# Fitting a nanobody to an acidic helix on a HicB-like antitoxin

How does a binder grip a surface that mixes negative charge with greasy patches? Carboxylates are costly to bury without a partner, while hydrocarbon needs a close fit. The target, a HicB-like antitoxin domain from the Parcubacteria group, poses this problem along a helix and its neighboring strand and loop.

Target sequence: MKKNLTKVYEFPVVIEQDEAGYYVAYAPSLQGCYTQGKSLDEALRNIHEVIELHIEDRRAIRETIPQHKTISFSSVRVAA

Starting nanobody: EVQLVESGGGLVQPGGSLRLSCAASGGTISTGVMGWFRQAPGKEREFVAAIISDNGATAYADSVKGRFTISADNSKNTAYLQMNSLKPEDTAVYYCAKLYPDGSSDWGQGTLVTVSS

Here is the predicted structure of the unmutated complex.
């Protein structure tokens, strides 16, 4: 299905760098939305492509694309 | 716009393997993203796998990771989904998709995979 209108969607993405220097990006709100890249820019571009594919699937079956009201990130330190 | 034709579906026993093909005509698969989605009776359509053409990066649904492999052969203008260790819950119609660099998409009509004794 062709893209008819440009809308802006926002999804949380977590990016981690492994010991080998690869960047792993994933979108926890979308099933199976994980990619890797040799650089941060490549990982971001790759996850953007997979997210867009998920959006196009929802459009192809004429379902709405849910959006979060707020996206926040935190880390928690625990002594154990 | 390309035409996408899925093939390779059929009946298979649990634990078996199938290889799905998605042949493209009227355009190339060497750009953009090729992907697979599936829909079982009475269930929501779900993502299965994707491959990004320019660097070969892949993504997989958690339920198929380690069992399914997506690949592409640009010389045959065809994407593949190798499905191993099949389970009854893999029963679905499988749809191939192409996402173009401009964000538009084309979809195949689907091929049925049935996993049953």
């Amino acid at each position: 299905m062709k893209k008819n209108l440009t809308k802006v969607y926002e999804f949380p993405v977590v990016i981690e760098q492994d010991e080998a220097g690869y960047y792993v990006a994933y979108a926890p709100s979308l099933q199976g939305c994980y990619t890797q890249g040799k650089s941060l820019d490549e990982a971001l571009r790759n996850i953007h492509e997979v997210i867009e594919l998920h959006i196009e699937d929802r459009r192809a079956i004429r379902e709405t694309i849910p959006q979060h009201k707020t996206i926040s990130f935190s880390s928690v330190r625990v002594a154990a | 716009e390309v035409q996408l034709v899925e093939s390779g579906g059929g009946l298979v026993q649990p634990g078996g393997s199938l290889r799905l093909s998605c042949a493209a005509s009227g355009g190339t698969i060497s750009t953009g993203v090729m992907g697979w989605f599936r829909q079982a009776p009475g269930k929501e359509r779900e993502f299965v796998a994707a491959i990004i053409s320019d660097n070969g990066a892949t993504a997989y649904a958690d339920s198929v990771k380690g069992r399914f492999t997506i690949s592409a052969d640009n010389s045959k203008n065809t994407a593949y989904l190798q499905m191993n260790s099949l389970k009854p819950e893999d029963t679905a119609v499988y749809y191939c998709a192409k996402l173009y660099p401009d964000g538009s998409s084309d979809w195949g009509q689907g091929t049925l995979v049935t996993v049953s004794s």

Residues are numbered sequentially along each chain, without an antibody numbering scheme. All structures and effects on binding come from a prediction model's assessment of the interface, not from measurement. Each round changes the parent, the best nanobody so far.

## 1. Positions 99 and 104

What follows from changing leucine 99 to lysine and serine 104 to arginine, both in CDR3?

Prediction: Predicted affinity increases, and both changes are kept. Leu99 lay against the target's Glu52, Leu53 and Glu56. Lys99 still reaches Leu53 and forms salt bridges with the target's Glu49 and Glu52, plausibly suiting this mixed surface with its hydrocarbon stem and charged tip. Position 104 only grazes the target's Glu56 before and after, though its share is not isolated.

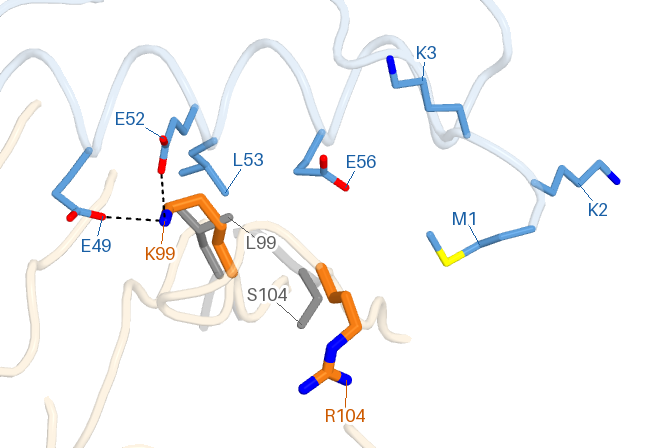
Leucine 99 to lysine and serine 104 to arginine near target Glu49, Glu52, Leu53 and Glu56, with old side chains gray, new ones orange and the target blue. Here and below, any dashes link polar atoms that lie close in one sampled model; the discussion ignores those that don't recur across predictions.

## 2. Positions 52 and 99

How does the design fare with isoleucine 52 to threonine in CDR2 and lysine 99 to histidine?

Prediction: It scores far below the parent, with no reliable pose. Ile52 rested on the target's Asn46 and Glu49. Threonine offers less hydrocarbon there, and histidine, shorter than lysine and mostly uncharged, probably cannot keep the salt bridges.

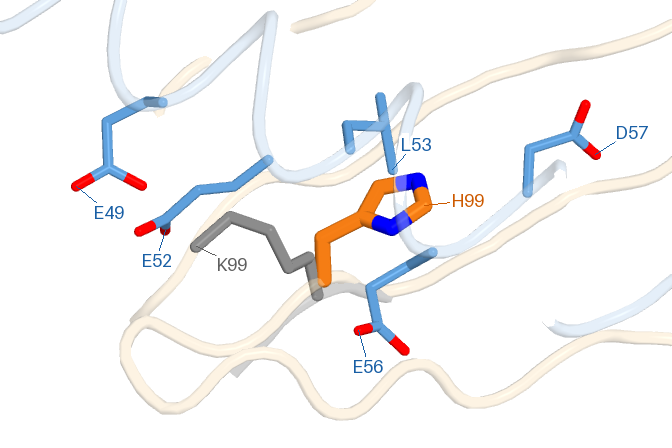
Lysine 99 to histidine, overlaid on the parent's pose near target Glu49, Glu52 and Leu53.

## 3. Positions 59 and 105

What about alanine 59 to serine in CDR2 and serine 105 to alanine in CDR3?

Prediction: Predicted binding is improved, and this becomes the parent. Ser59 keeps alanine's contact with the target's Val50 and adds a hydrogen bond to the backbone of target Tyr34. Ala105 gives up a hydrogen bond to the target's Glu56 but still lies against it. The new backbone bond may matter more than the lost one.

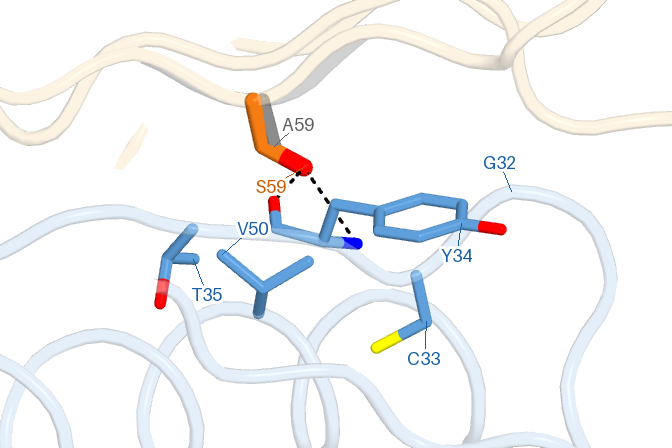
Alanine 59 to serine beside target Tyr34 and Val50.

## 4. Positions 33, 52 and 59

What happens with valine 33 to phenylalanine in CDR1, isoleucine 52 to serine and serine 59 to methionine?

Prediction: Predicted affinity decreases sharply, and the complex cannot be modelled confidently. Phenylalanine may crowd the target's Glu49, which Val33 touched. Serine shrinks the side chain beside target Asn46, and methionine lacks the hydroxyl that bonded to target Tyr34. Any could be responsible.

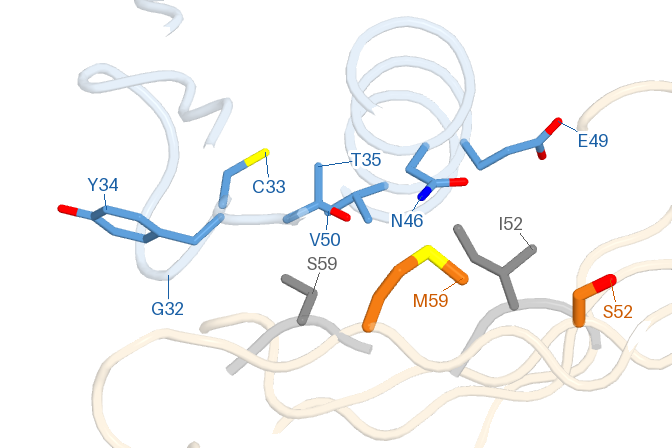
Serine 59 to methionine and isoleucine 52 to serine near target Tyr34, Asn46, Glu49 and Val50.

## 5. Positions 35 and 59

How do glycine 35 to alanine in CDR1 and serine 59 to glutamine affect binding?

Prediction: The pair is predicted to be strongly deleterious, leaving the pose uncertain. Gly35 sits just within reach of the target's Leu53, perhaps with little room to grow. Glutamine can donate hydrogen bonds but may be too long for serine's place against the target strand.

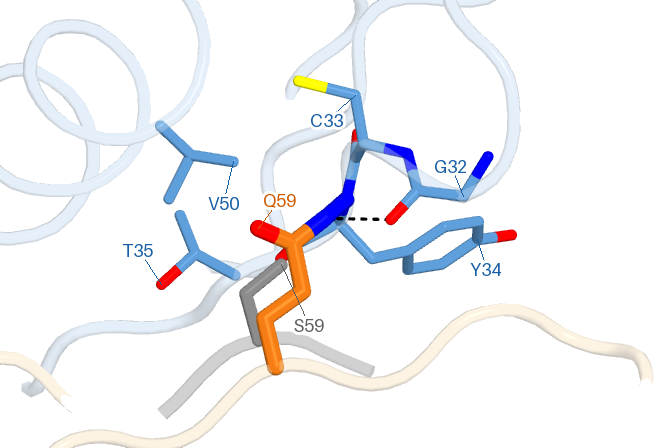
Serine 59 to glutamine near target Tyr34, Thr35 and Val50.

## 6. Positions 52, 103 and 105

What comes of isoleucine 52 to proline, with glycine 103 to threonine and alanine 105 to phenylalanine in CDR3?

Prediction: Predicted binding is greatly reduced, and no dependable pose emerges. Proline may distort CDR2 where Ile52 met the target's Asn46 and Glu49. The other changes add bulk near target Glu56, which Gly103 skimmed and Ala105 rested on.

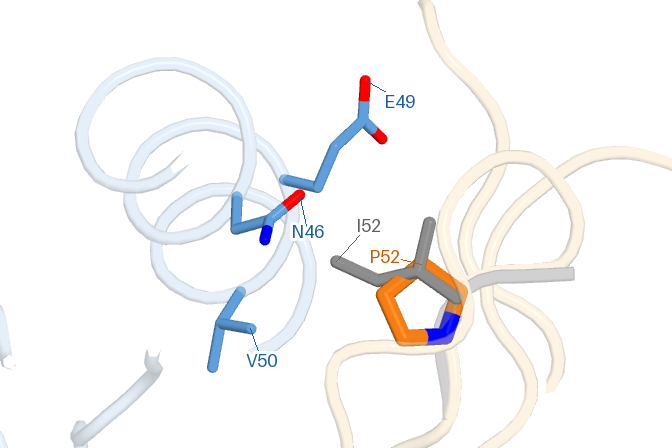
Isoleucine 52 to proline, overlaid on the parent's pose near target Asn46, Glu49 and Val50.

## 7. Positions 59 and 99

Where do serine 59 to asparagine and lysine 99 to tyrosine leave the design?

Prediction: Far below the parent in predicted affinity, without a convincing pose. Tyrosine has no positive charge for the target's Glu49 and Glu52, and asparagine may not reproduce serine's bond to target Tyr34.

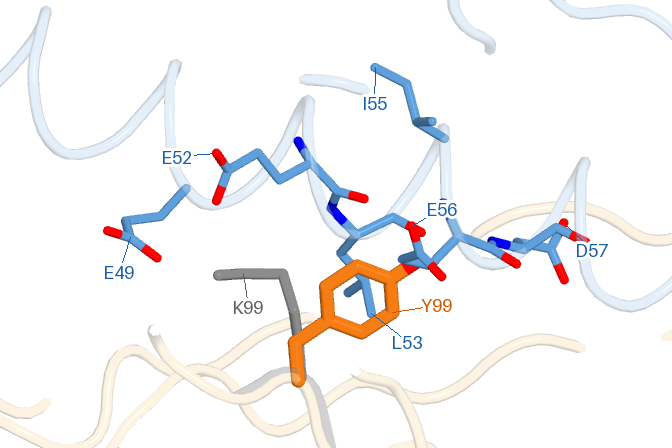
Lysine 99 to tyrosine, overlaid on the parent's pose near target Glu49, Glu52 and Leu53.

## 8. Positions 31 and 105

What is the effect of threonine 31 to serine in CDR1 and alanine 105 to serine?

Prediction: Predicted affinity decreases. Position 31 has no stable target contact either way, while Ser105 regains its hydrogen bond to the target's Glu56. Lys99, however, loses its salt bridge with target Glu49 and its contact with Leu53, touching Glu56 instead; the binder's Val33 now meets that leucine. The rearrangement may cost more than the bond returns.

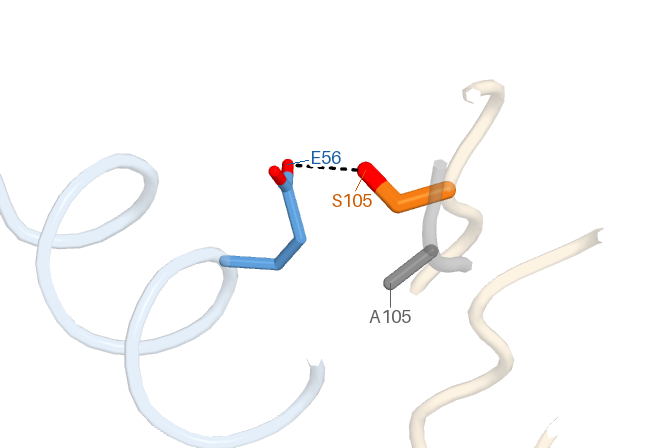
Alanine 105 to serine beside target Glu56.

## 9. Positions 57 and 59

How do alanine 57 to phenylalanine and serine 59 to alanine, both in CDR2, compare with the parent?

Prediction: The variant scores below it. Phe57 lies against the target's Thr35, Gln36 and Asn46, where alanine made only glancing contact. Ala59 loses the bond to target Tyr34 and hardly reaches Val50. Extra contact with polar residues apparently fails to repay that loss, though the ring could itself be unfavorable.

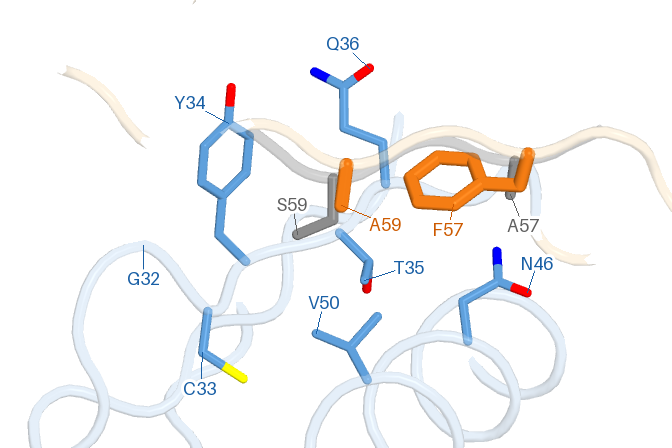
Serine 59 to alanine and alanine 57 to phenylalanine near target Tyr34, Thr35, Gln36 and Asn46.

## 10. Positions 35 and 59

And if glycine 35 to leucine accompanies serine 59 to alanine?

Prediction: Predicted binding is severely reduced, with no trustworthy pose. Alanine cannot make serine's bond to target Tyr34, but earlier designs docked with Ala59. Suspicion therefore falls on leucine, which may crowd the target's Leu53 or the nanobody's own fold.

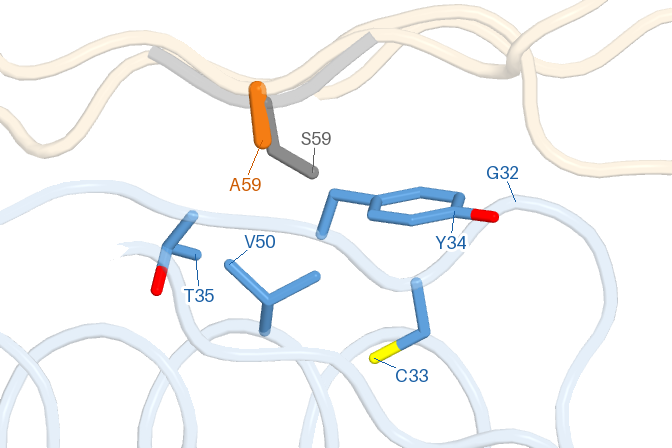
Serine 59 to alanine, overlaid on the parent's pose near target Tyr34 and Val50.

## 11. Positions 99 and 105

What results from lysine 99 to tyrosine together with alanine 105 to serine?

Prediction: The design scores far below the parent and is not placed with confidence. Ser105, beside target Glu56, allowed a pose in round 8. Tyr99 is the likelier culprit, as in round 7 putting a rigid, neutral ring where lysine paired with the target's glutamates.

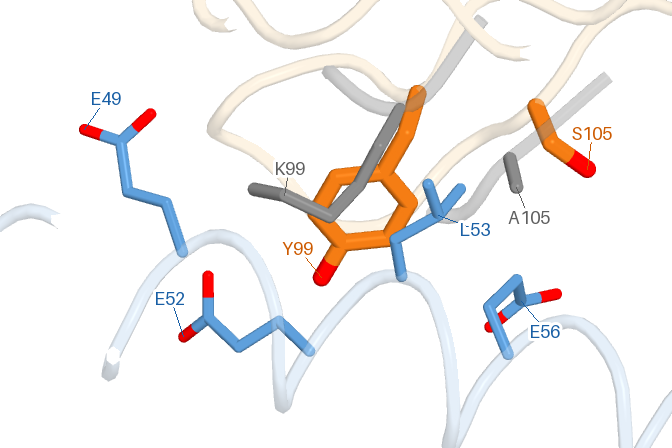
Lysine 99 to tyrosine and alanine 105 to serine near target Glu49, Glu52 and Glu56.

## 12. Positions 55, 58 and 103

What do asparagine 55 to histidine and threonine 58 to leucine in CDR2 do alongside glycine 103 to asparagine?

Prediction: Together they are predicted to be beneficial, and all are carried forward. His55 preserves the hydrogen bond to the target's Asn46, and Asn103 only brushes target Glu56 and Arg59. Thr58 scarcely met the target strand, whereas Leu58 bonds through its backbone to target Thr35, so leucine may help by settling the main chain. The binder's Val33 and Lys99 lose some contact with target Glu49, though the salt bridge survives. No change can be credited alone.

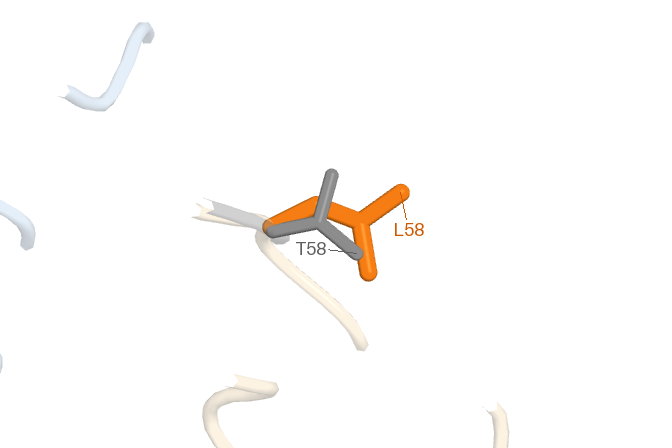
Threonine 58 to leucine, with no target residue close enough to be drawn.

## 13. Positions 52 and 103

How does the new parent respond to isoleucine 52 to tyrosine and asparagine 103 to aspartate?

Prediction: Predicted affinity decreases steeply, and the pose becomes unreliable. Tyrosine may be too large for isoleucine's place against the target's Asn46 and Glu49, while aspartate brings negative charge near target Glu56.

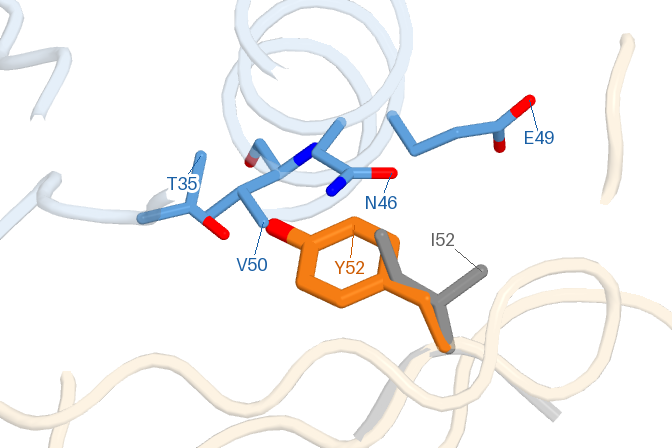
Isoleucine 52 to tyrosine, overlaid on the parent's pose near target Asn46, Glu49 and Val50.

## 14. Positions 59 and 99

What is expected from serine 59 to lysine and lysine 99 to leucine?

Prediction: A large reduction in predicted binding, with no settled pose. Leucine forfeits the salt bridges to target Glu49 and Glu52, yet the starting design docked with it. This suggests that Lys59 also hurts, putting a long, charged chain where serine fitted against target Tyr34 and Val50.

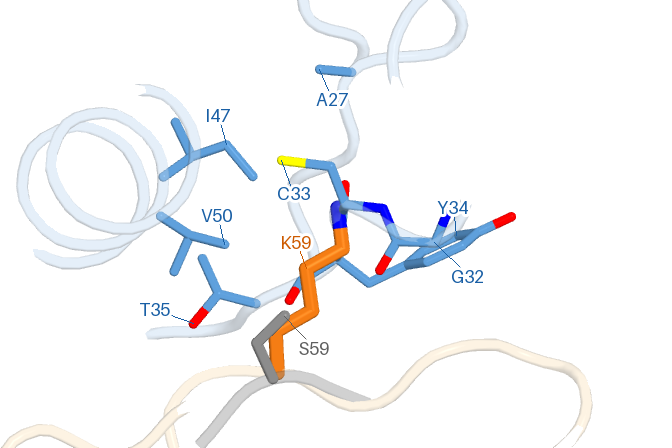
Serine 59 to lysine, overlaid on the parent's pose near target Tyr34, Thr35 and Val50.

## 15. Positions 58 and 105

What difference do leucine 58 to glutamine and alanine 105 to lysine make?

Prediction: They are predicted to be highly deleterious, and the docking is uncertain. Glutamine could in principle keep leucine's backbone bond to target Thr35, and lysine might complement target Glu56, which alanine touched. The contacts do not explain this result.

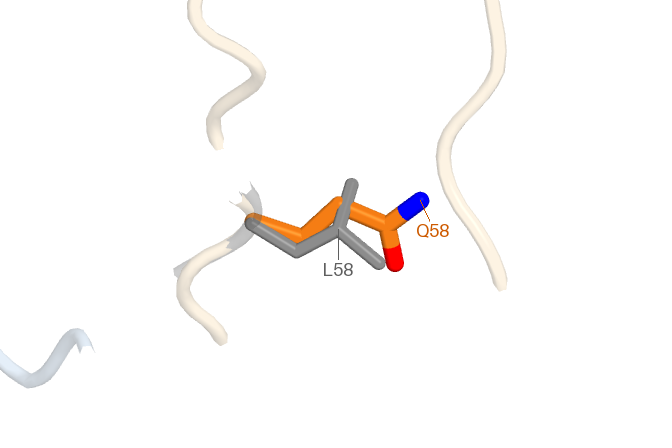
Leucine 58 to glutamine, overlaid on the parent's pose, with no target residue near enough to draw.

## 16. Positions 35 and 52

How do glycine 35 to serine and isoleucine 52 to methionine turn out?

Prediction: The variant scores well below the parent, lacking a credible pose. Methionine is hydrophobic but unbranched, and may fit the target's Asn46 and Glu49 less snugly. Serine adds a polar side chain near target Leu53.

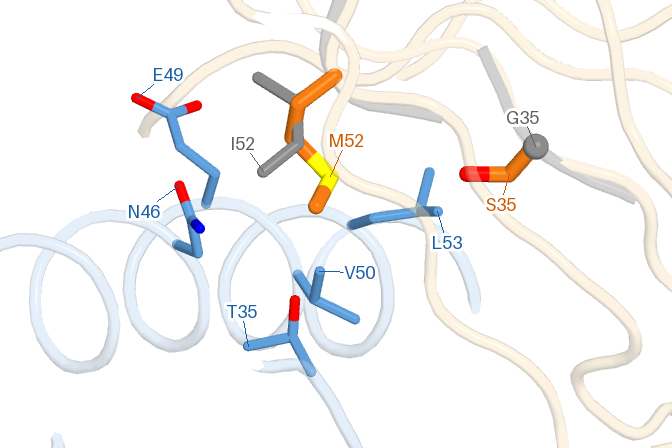
Isoleucine 52 to methionine and glycine 35 to serine, overlaid on the parent's pose near target Asn46, Glu49 and Leu53.

## 17. Positions 52 and 55

What happens with isoleucine 52 to lysine and histidine 55 to alanine?

Prediction: Predicted binding is greatly reduced. Lys52 exchanges isoleucine's packing for a salt bridge with the target's Glu49, while Ala55 loses the bond to target Asn46 and keeps no steady contact. The binder's Val33 gains contact with target Glu49, and Leu58 with target Asn46 and Val50. These gains apparently cannot offset the losses, perhaps because Lys99 already pairs with that glutamate.

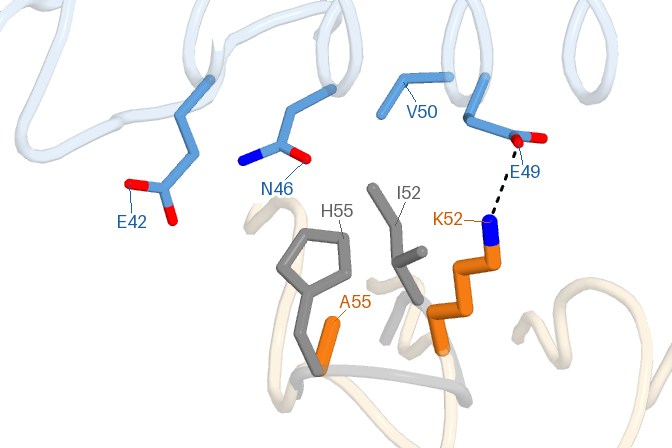
Isoleucine 52 to lysine and histidine 55 to alanine near target Glu42, Asn46 and Glu49.

## What does this target want from a binder?

The best design comes from round 12 and includes the changes from rounds 1 and 3. It scores far above the start, with a confidently predicted interface.

Final nanobody: EVQLVESGGGLVQPGGSLRLSCAASGGTISTGVMGWFRQAPGKEREFVAAIISDHGALSYADSVKGRFTISADNSKNTAYLQMNSLKPEDTAVYYCAKKYPDNRADWGQGTLVTVSS

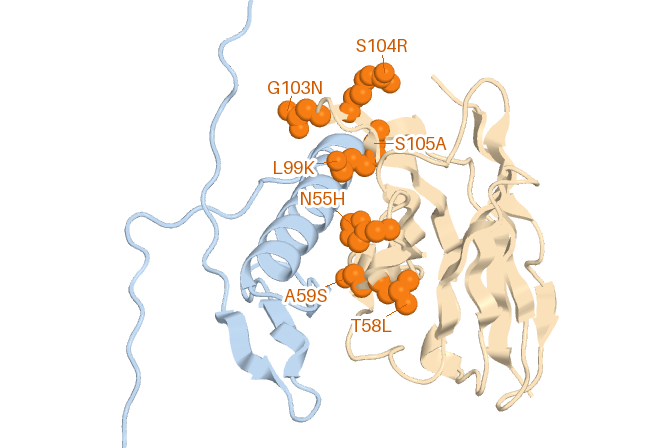
The final complex, with the target pale blue, the binder pale orange and side chains that differ from the start as orange spheres.

The unchanged framework carries much of the modelled interface. Its Phe37 covers target Leu53 and Asp57, Trp107 meets target Asp57 and Ala60, and Arg45 forms a salt bridge with that aspartate. The binder's Phe47 lies on target Gly32 and His54, and its Asp62 hydrogen-bonds to target Tyr34.

In the binder's loops, the predictions favor a long, positive side chain at 99, where lysine pairs with target Glu49 and Glu52, and a small hydroxyl at 59 for the backbone of target Tyr34. They also favor branched, hydrophobic isoleucine at 52, a hydrogen-bonding residue at 55 for target Asn46, leucine at 58 with its backbone bonded to target Thr35, and compact alanine at 105.

They disfavor replacing the binder's Ile52, giving Gly35 a side chain, enlarging Ser59 or putting a ring at 99, although all of these were tried alongside other changes. Even on this acidic helix, added positive charge is not always predicted to help, and seems most useful where the side chain also fits.